Editing a nanobody against a bacterial CBS domain-containing protein

The target is a bacterial CBS domain-containing protein: MNSIYEHMSSPVLFIGSELKAKDGIAKMIKNNISSLLVKKNGKYVGILTKTDWVDMVIKEVCDPNTVKVSETMVNPIIKIDMNETMAKASSLFEERYIRHLAVTRNDEIVGILSVKDLEKYYCQLHDKVGIAHY

The starting nanobody, numbered sequentially along its chain: EVQLVESGGGLVQPGGSLRLSCAASDYGFIINAMGWYRQAPGKGREFVAAINNEGTPRYADSVKGRFTISRDNSKNTVYLQMNSLRAEDTAVYYCAAWMLSSTRTTYWGQGTQVTVSS

Here is the predicted structure of the unmutated complex.
Amino acid sequence: MNSIYEHMSSPVLFIGSELKAKDGIAKMIKNNISSLLVKKNGKYVGILTKTDWVDMVIKEVCDPNTVKVSETMVNPIIKIDMNETMAKASSLFEERYIRHLAVTRNDEIVGILSVKDLEKYYCQLHDKVGIAHY
Amino acid sequence: EVQLVESGGGLVQPGGSLRLSCAASDYGFIINAMGWYRQAPGKGREFVAAINNEGTPRYADSVKGRFTISRDNSKNTVYLQMNSLRAEDTAVYYCAAWMLSSTRTTYWGQGTQVTVSS
């Protein structure tokens, strides 16, 4: 019932690793999404997120106009099967100190799940029960 | 957990040079960028320079052309070569390390004092 495939972002969008990170941010804005998979040589190698890019820019550790996707992506990709539960995803976010998971079907990436997707799921669950607890 | 140890601070005359170094102790995590911030008395902490794991440096405008950041990835060590030092460069210099896997994980050193006075 509360399987990851019901809450993941799909289909996946991507960007090439050698492009400018700001072009990835522009693609996210155009498509109303907050993360992209990163491709290099036909393979997915990382995840670019709006939050990580913003954090690097605010901390001034990169030039927002020139930094490449490869320089701002999270790598390697951490994967989870689409039929796993949201609770399993929650454990993995906490254990691995990550905010995004690549969701797989038969080892092929088909979606992205974020901590925000998890937060939305649990907020909806708490609202239905009417109790302020986790 | 990443621990950062700075060294190389001290007292120097205007126009002089210092070289700061910062070693990260944690081999088990990918440190995606390392850099330096500074804090003068009564002021906020400000960015000085950073270098990422691809070797791309970035500098604050106030230090461009005078400071050079470099990284020895084999030792998880960054260096800040500070030339043509000025009185306004006087500050505590803090090493920072940033891990892209978590936006909540900026590791800070304890700081090293740089004083530029005649």
């Amino acid at each position: 019932m509360n399987s990851i495939y019901e809450h993941m972002s799909s289909p996946v969008l991507f960007i090439g690793s050698e492009l400018k990170a700001k072009d990835g941010i522009a693609k996210m804005i155009k498509n109303n999404i907050s993360s992209l998979l990163v491709k290099k040589n036909g393979k997915y190698v990382g995840i670019l997120t709006k939050t990580d890019w913003v954090d690097m820019v605010i901390k001034e550790v990169c030039d927002p106009n020139t930094v490449k996707v490869s320089e701002t992506m999270v790598n390697p990709i951490i994967k989870i099967d689409m039929n796993e539960t949201m609770a399993k995803a929650s454990s993995l976010f906490e254990e691995r100190y990550i905010r995004h998971l690549a969701v797989t079907r038969n080892d092929e990436i088909v979606g992205i799940l974020s901590v925000k997707d998890l937060e939305k799921y649990y907020c909806q669950l708490h609202d239905k029960v009417g109790i302020a607890h986790y | 957990e990443v621990q950062l140890v700075e060294s190389g601070g001290g007292l120097v005359q205007p126009g002089g040079s210092l070289r700061l170094s910062c070693a990260a102790s944690d081999y088990g995590f990918i440190i995606n960028a390392m850099g330096w911030y500074r804090q003068a008395p009564g002021k906020g902490r400000e960015f000085v320079a950073a270098i990422n794991n691809e070797g791309t440096p970035r500098y604050a405008d106030s230090v461009k052309g005078r400071f050079t950041i470099s990284r020895d990835n084999s030792k998880n060590t960054v260096y800040l070569q500070m030339n043509s030092l000025r009185a306004e460069d006087t500050a505590v210099y803090y090493c920072a390390a940033w891990m892209l896997s978590s936006t909540r994980t900026t590791y800070w050193g304890q700081g090293t004092q740089v004083t530029v006075s005649s």

All structures and binding changes here are computed from predicted interfaces, not measured.

Trial 1 makes I30L+L100I+T103L in the binder. Leu100 in CDR3 rests against target Met56 and Thr72, Ile30 in CDR1 grazes target Asn75, and Thr103 in CDR3 has no stable contact. Predicted affinity falls sharply, and the starting design remains the parent. The variant cannot be placed reliably. Isoleucine branches nearer the backbone and may fit position 100 poorly, though the edits cannot be separated.

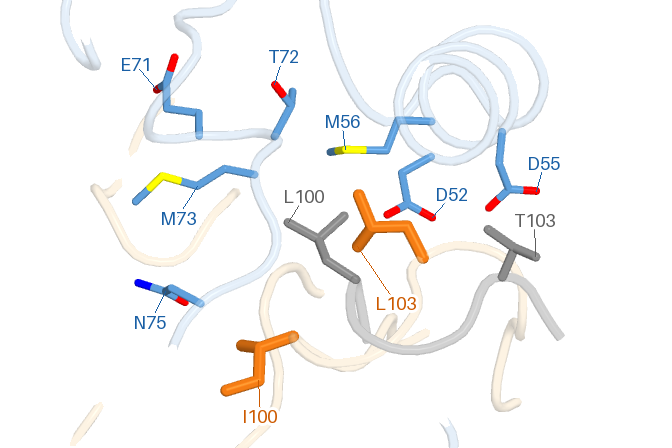
L100I+T103L overlaid on the parent's pose near target Met56 and Thr72, with old side chains gray, new ones orange and target residues blue. These views use one predicted model apiece and draw its polar contacts as dashes; the text goes by what most predictions agree on, which may be fewer bonds.

Trial 2 is T56Y+S102I. Thr56 in CDR2 hydrogen-bonds to target Glu71, and Ser102 in CDR3 brushes target Tyr97. The pair is predicted to impair binding and is dropped. No dependable pose emerges; a bulky tyrosine may be unable to put its hydroxyl where threonine does.

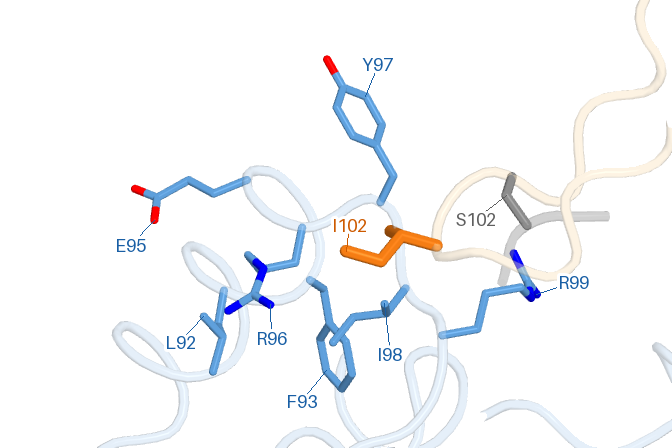
S102I overlaid on the parent's pose beside target Arg96, Tyr97 and Ile98.

Trial 3, S101R+S102R, replaces two CDR3 serines. Both skim target Tyr97, and the first also skims target Ile98 and Arg99. The edits are expected to reduce affinity, so the parent stays. The pose is uncertain, but two long, positive side chains could crowd this loop or repel target Arg99.

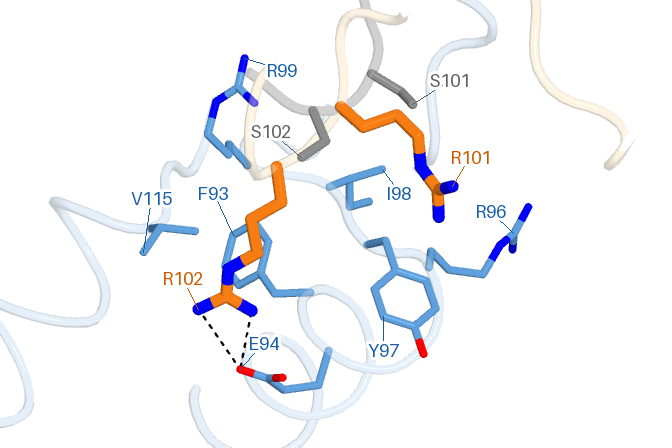
S101R+S102R with target Glu94, Tyr97 and Arg99.

Trial 4 is I30P+R58N. Binder Ile30 lightly touches target Asn75, while Arg58 in CDR2 hydrogen-bonds to the backbone of target Glu60 and lies against Glu60, Val61 and Cys62. Predicted affinity rises, and this variant becomes the parent. Binder Asn58 keeps the hydrogen bond and the contact with target Cys62; Pro30 has no lasting partner. A shorter side chain may make the same bond with less loss of freedom, or proline may stiffen CDR1.

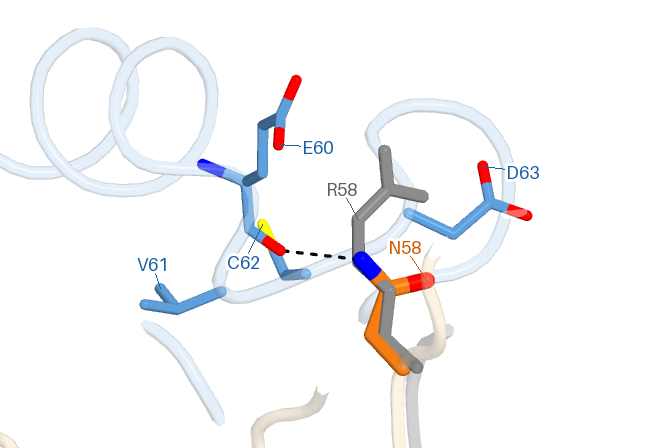
R58N beside target Glu60, Val61 and Cys62.

Trial 5 combines N52T+S102L+T103R+T105S. Asn52 in CDR2 hydrogen-bonds to target Glu71, and the backbone of binder Ser102 bonds to target Tyr97 and Arg99. Neither CDR3 threonine has a steady contact. The set is predicted to strengthen binding greatly and is carried forward.

Binder Arg103 forms a salt bridge with target Glu94, pairs backbones with target Tyr97 and lies along target Tyr97, Ile98 and Arg99. Binder Leu102 leans on target Tyr97, Thr52 keeps the bond to target Glu71, and Ser105 just reaches target Asp55. In CDR1, Phe29 trades target Tyr97 for Pro76 and Ile98, and Pro30 meets target Asn75. Fuller coverage of the target's Tyr97 loop probably contributes, although no edit is isolated.

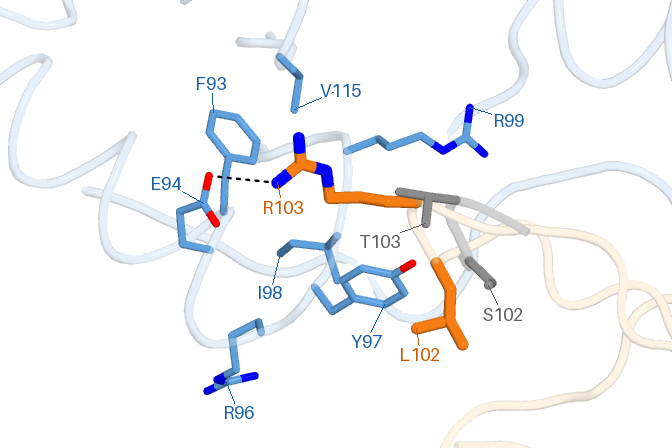
S102L+T103R with target Glu94, Tyr97, Ile98 and Arg99.

Trial 6 is E54G+S101G. Glu54 in CDR2 makes a salt bridge with target Lys68 and a hydrogen bond to target Ser70, while lying against the like-charged target Glu71. Binder Ser101 bonds to the backbone of target Asn75. The pair is predicted to be very damaging and is discarded. Binder Gly54 only grazes target Glu71. Binder Gly101 gains a backbone bond with target Arg99, but Leu102 and Arg104 lose their packing against target Tyr97. Lost polar contacts and looser loops plausibly outweigh any relief from repulsion.

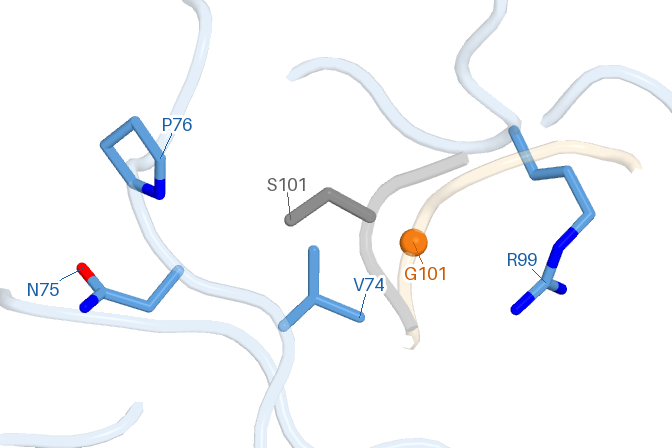
S101G with target Asn75, Pro76 and Arg99.

Trial 7 makes F29K+R104M. Binder Phe29 sits against target Pro76 and Ile98, and Arg104 in CDR3 against target Tyr97. Predicted affinity falls, leaving the parent unchanged. Binder Lys29 bonds to the backbone of target Arg96, Met104 hardly reaches target Tyr97, and Ser101 loses its bond to target Asn75. The polar gains apparently do not repay these losses and the missing aromatic packing.

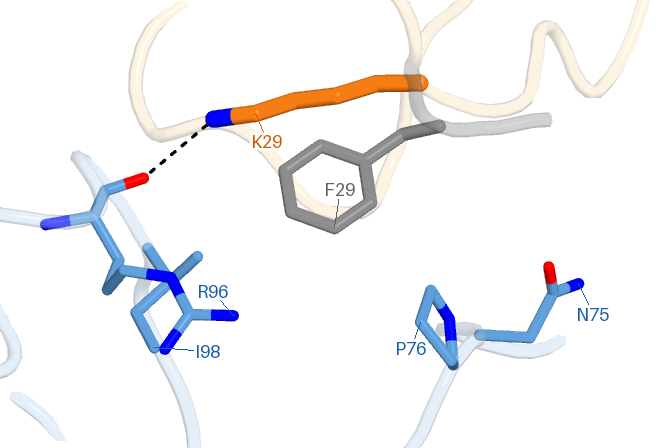
F29K among target Pro76, Arg96 and Ile98.

Trial 8 is Y27S+N32D+N58R. In CDR1, Tyr27 brushes target Tyr97 and Asn32 bonds to the backbone of target Met73; binder Asn58 contacts target Glu60 and Cys62. The edits are predicted to weaken binding severely and are not kept. No reliable pose is found. Arg58 was compatible with the starting pose, so binder Asp32 is a suspect: unlike asparagine, its charged side chain cannot donate a hydrogen bond to a carbonyl.

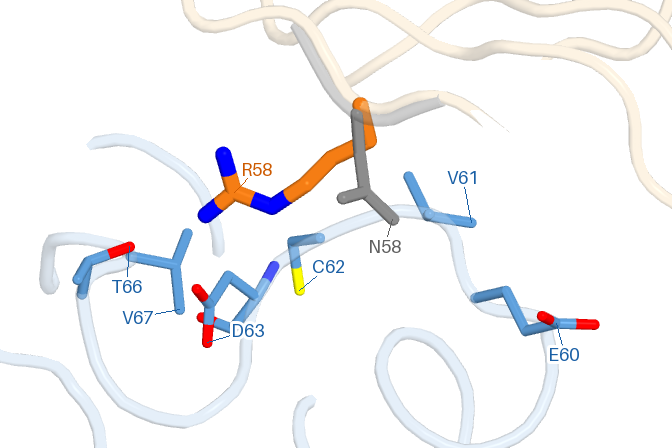
N58R overlaid on the parent's pose near target Glu60, Cys62 and Asp63.

Trial 9 combines N58Y+W98Q+S101T+R103K. Trp98 in CDR3 presses on target Lys59 and Val61. Binder Asn58 and Ser101 bond to the target backbone at Glu60 and Asn75, and binder Arg103 spans target Glu94 and the Tyr97 loop. Predicted affinity falls steeply, and the parent stands. The new contacts cannot be trusted, but polar glutamine may replace nonpolar packing poorly, among other possible causes.

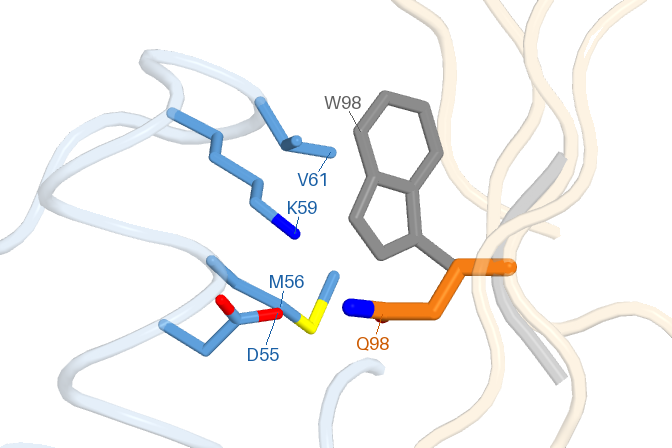
W98Q overlaid on the parent's pose beside target Lys59 and Val61.

Trial 10 is A33I+R104D. Ala33 in CDR1 just reaches target Met56 and Val61, and binder Arg104 rests on target Tyr97. The pair is predicted to be tolerated, with affinity about level, and is not adopted. Binder Ile33 fits against target Met56 and Val61, while binder Asp104 both touches and hydrogen-bonds to target Tyr97. The contacts do not explain why these additions bring no gain.

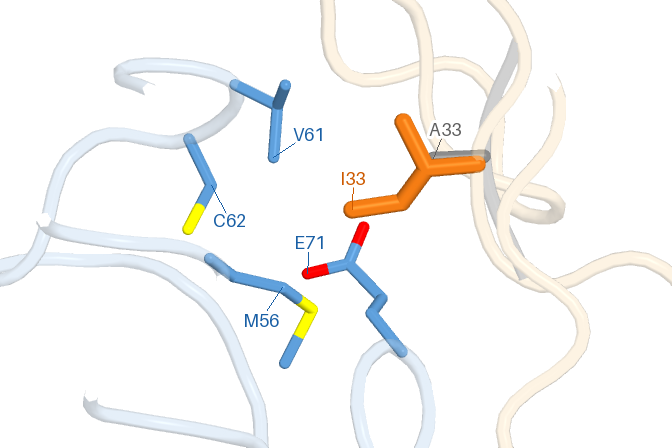
A33I beside target Met56 and Val61.

Trial 11 makes F29D+T52L+N58E+L100T. Binder Phe29 covers target Pro76 and Ile98, Thr52 bonds to target Glu71, Asn58 bonds to target Glu60, and Leu100 nestles among target Asp52, Met56 and Thr72. The set is expected to reduce affinity greatly and is dropped. Its placement is uncertain. Removing two hydrophobic side chains and a hydroxyl, while adding negative charge near target Glu60, could each cost something.

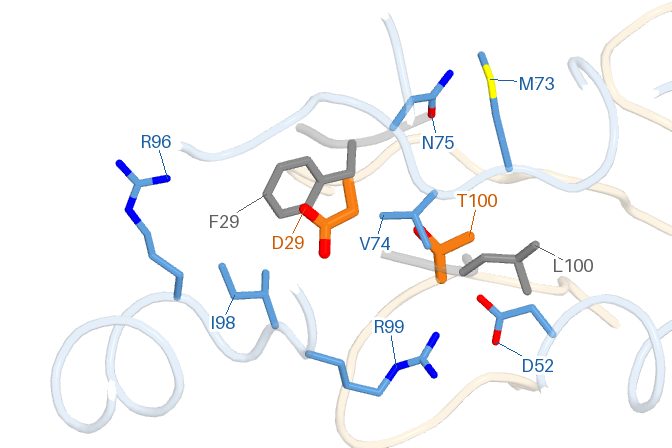
F29D+L100T overlaid on the parent's pose with target Asp52, Asn75 and Ile98.

Trial 12 is F29Y+W98I+M99I. Binder Phe29 touches target Pro76 and Ile98, Trp98 touches target Lys59 and Val61, and Met99 in CDR3 has no stable partner. The edits are predicted to improve binding, giving a new parent. Binder Tyr29 and Ile98 keep their predecessors' partners, and Ile99 still has none. Binder Asn32 gains contact with target Met56 and a bond to the backbone of target Glu71, and Ala33 settles against target Val61. A smaller residue at binder position 98 may let CDR1 sit closer, but any of the edits could contribute.

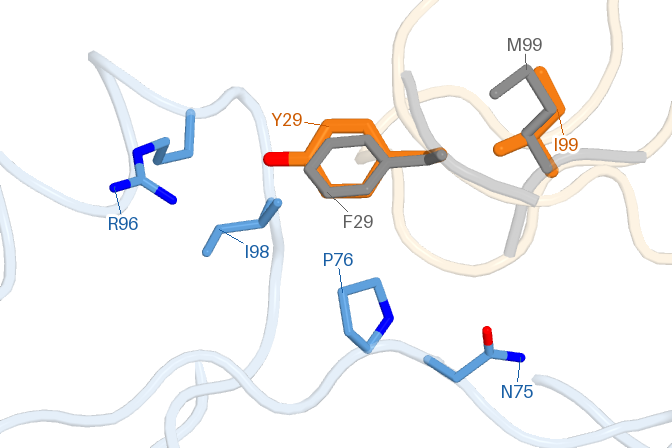
F29Y+M99I with target Pro76 and Ile98.

Trial 13 makes A50E+R103G. Ala50 in CDR2 sits against target Val61, and binder Arg103 engages target Glu94 and Tyr97 through Arg99. Predicted affinity falls sharply, so neither edit is kept. No pose is convincing. Glutamate probably puts charge and bulk against a nonpolar valine, while glycine gives up a salt bridge and side-chain packing.

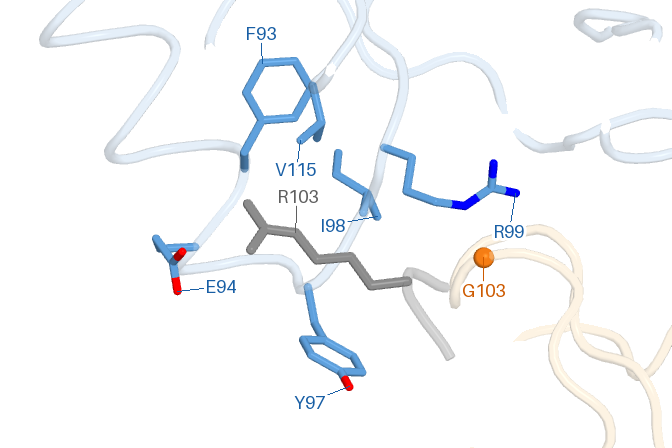
R103G overlaid on the parent's pose near target Glu94, Tyr97 and Arg99.

Trial 14 is N53D+R104H+S105L+T106V. Asn53 in CDR2 skims target Ser70 and Glu71. In CDR3, Arg104 leans on target Tyr97, Ser105 hydrogen-bonds to target Asp55 and Lys59, and Thr106 bonds to that same lysine. The set is predicted to be highly damaging and is set aside. The pose is unresolved, but leucine and valine lack the hydroxyls for those bonds, and binder Asp53 may repel target Glu71.

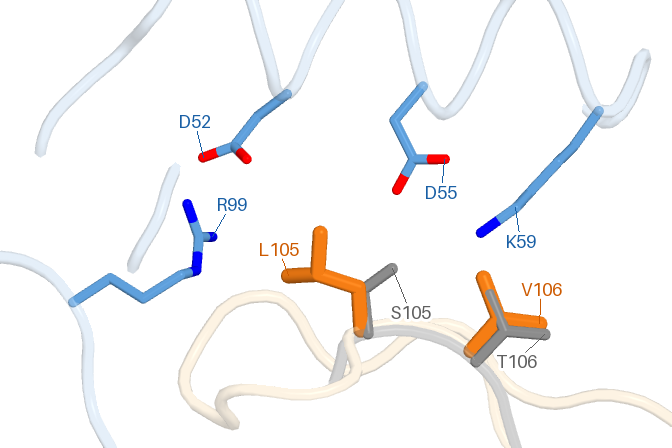
S105L+T106V overlaid on the parent's pose beside target Asp55 and Lys59.

Trial 15 combines Y29F+T52S+S101L+R103Q. Binder Tyr29 lies on target Pro76 and Ile98, Thr52 bonds to target Glu71, Ser101 bonds to target Asn75, and Arg103 bridges to target Glu94. Predicted affinity is essentially unchanged, and the parent is retained. Binder Phe29 has no steady contact, but Leu101 meets target Val74, Pro76 and Ile98, and Ser52 preserves its bond. Binder Gln103 lacks the salt bridge yet still lines the target's Tyr97 loop, bonding to the backbone at Phe93, Tyr97 and Ile98. The charge thus seems dispensable here, perhaps because other contacts compensate.

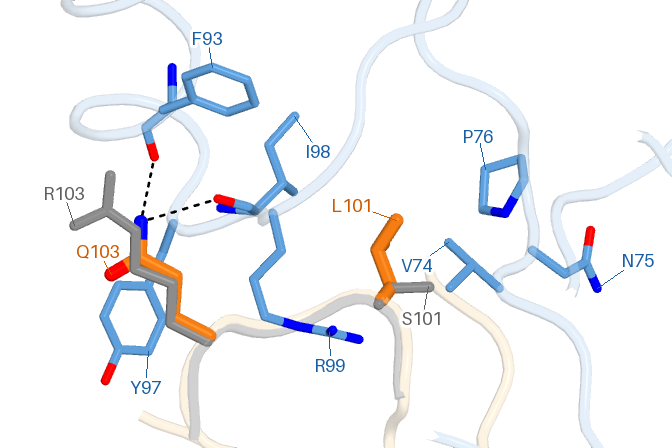
S101L+R103Q with target Val74, Pro76, Phe93 and Ile98.

Trial 16 is L100R+L102I+R104K. Binder Leu100 sits among target Asp52, Met56 and Thr72, while Leu102 and Arg104 both touch target Tyr97. The edits are predicted to impair binding severely and are dropped. Binder Arg100 gains a salt bridge with target Asp55 and trades target Thr72 for Val74. However, binder Ile102 only brushes the target's Tyr97 loop, Lys104 disengages, and Tyr29 and Asn32 lose contacts. The salt bridge seems unable to offset this loosening.

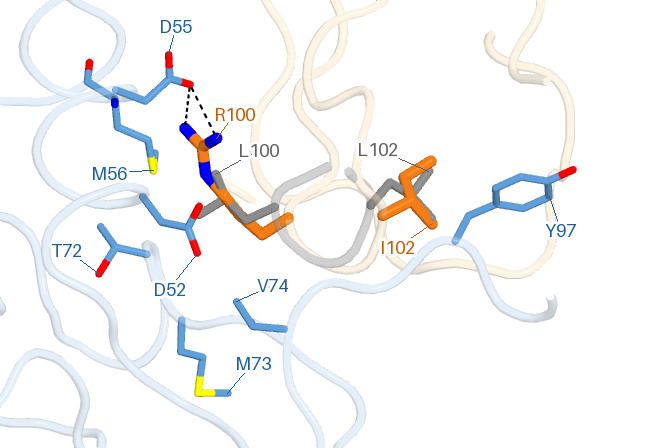
L100R+L102I with target Asp55, Met56 and Tyr97.

The best design comes from trial 12 and carries F29Y+I30P+N52T+R58N+W98I+M99I+S102L+T103R+T105S. Its interface is confidently modelled, and its predicted affinity is far above that of the start.

Its sequence is: EVQLVESGGGLVQPGGSLRLSCAASDYGYPINAMGWYRQAPGKGREFVAAITNEGTPNYADSVKGRFTISRDNSKNTVYLQMNSLRAEDTAVYYCAAIILSLRRSTYWGQGTQVTVSS

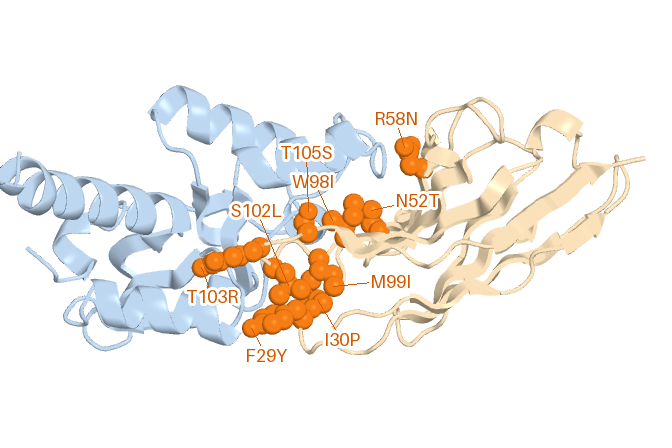
The whole final complex, with the target pale blue, the binder pale orange and side chains that differ from the start as orange spheres.

Because every trial changes several residues, the preferences at single positions are inferences. The predictions favor a CDR3 that covers the target's Tyr97 to Arg99 loop, with leucine at binder position 102 and a long hydrogen-bonding side chain, arginine or possibly glutamine, at 103. They also favor nonpolar packing: binder Leu100 against target Met56 and Thr72, binder Ala50 and Ile98 around target Val61, and an aromatic at binder position 29, or perhaps leucine at 101, over target Pro76 and Ile98.

Around these, the predictions favor matched polar groups. Binder Glu54 pairs with target Lys68, small hydroxyl side chains at binder positions 52 and 56 meet target Glu71, and those at 105 and 106 meet target Lys59. Binder Asn32, Asn58 and framework Tyr37 bond to the target's backbone. The predictions argue against replacing binder Leu100, putting charge at binder positions 29 or 50, cutting contact residues back to glycine, or exchanging small hydrogen-bonding side chains for bulky ones.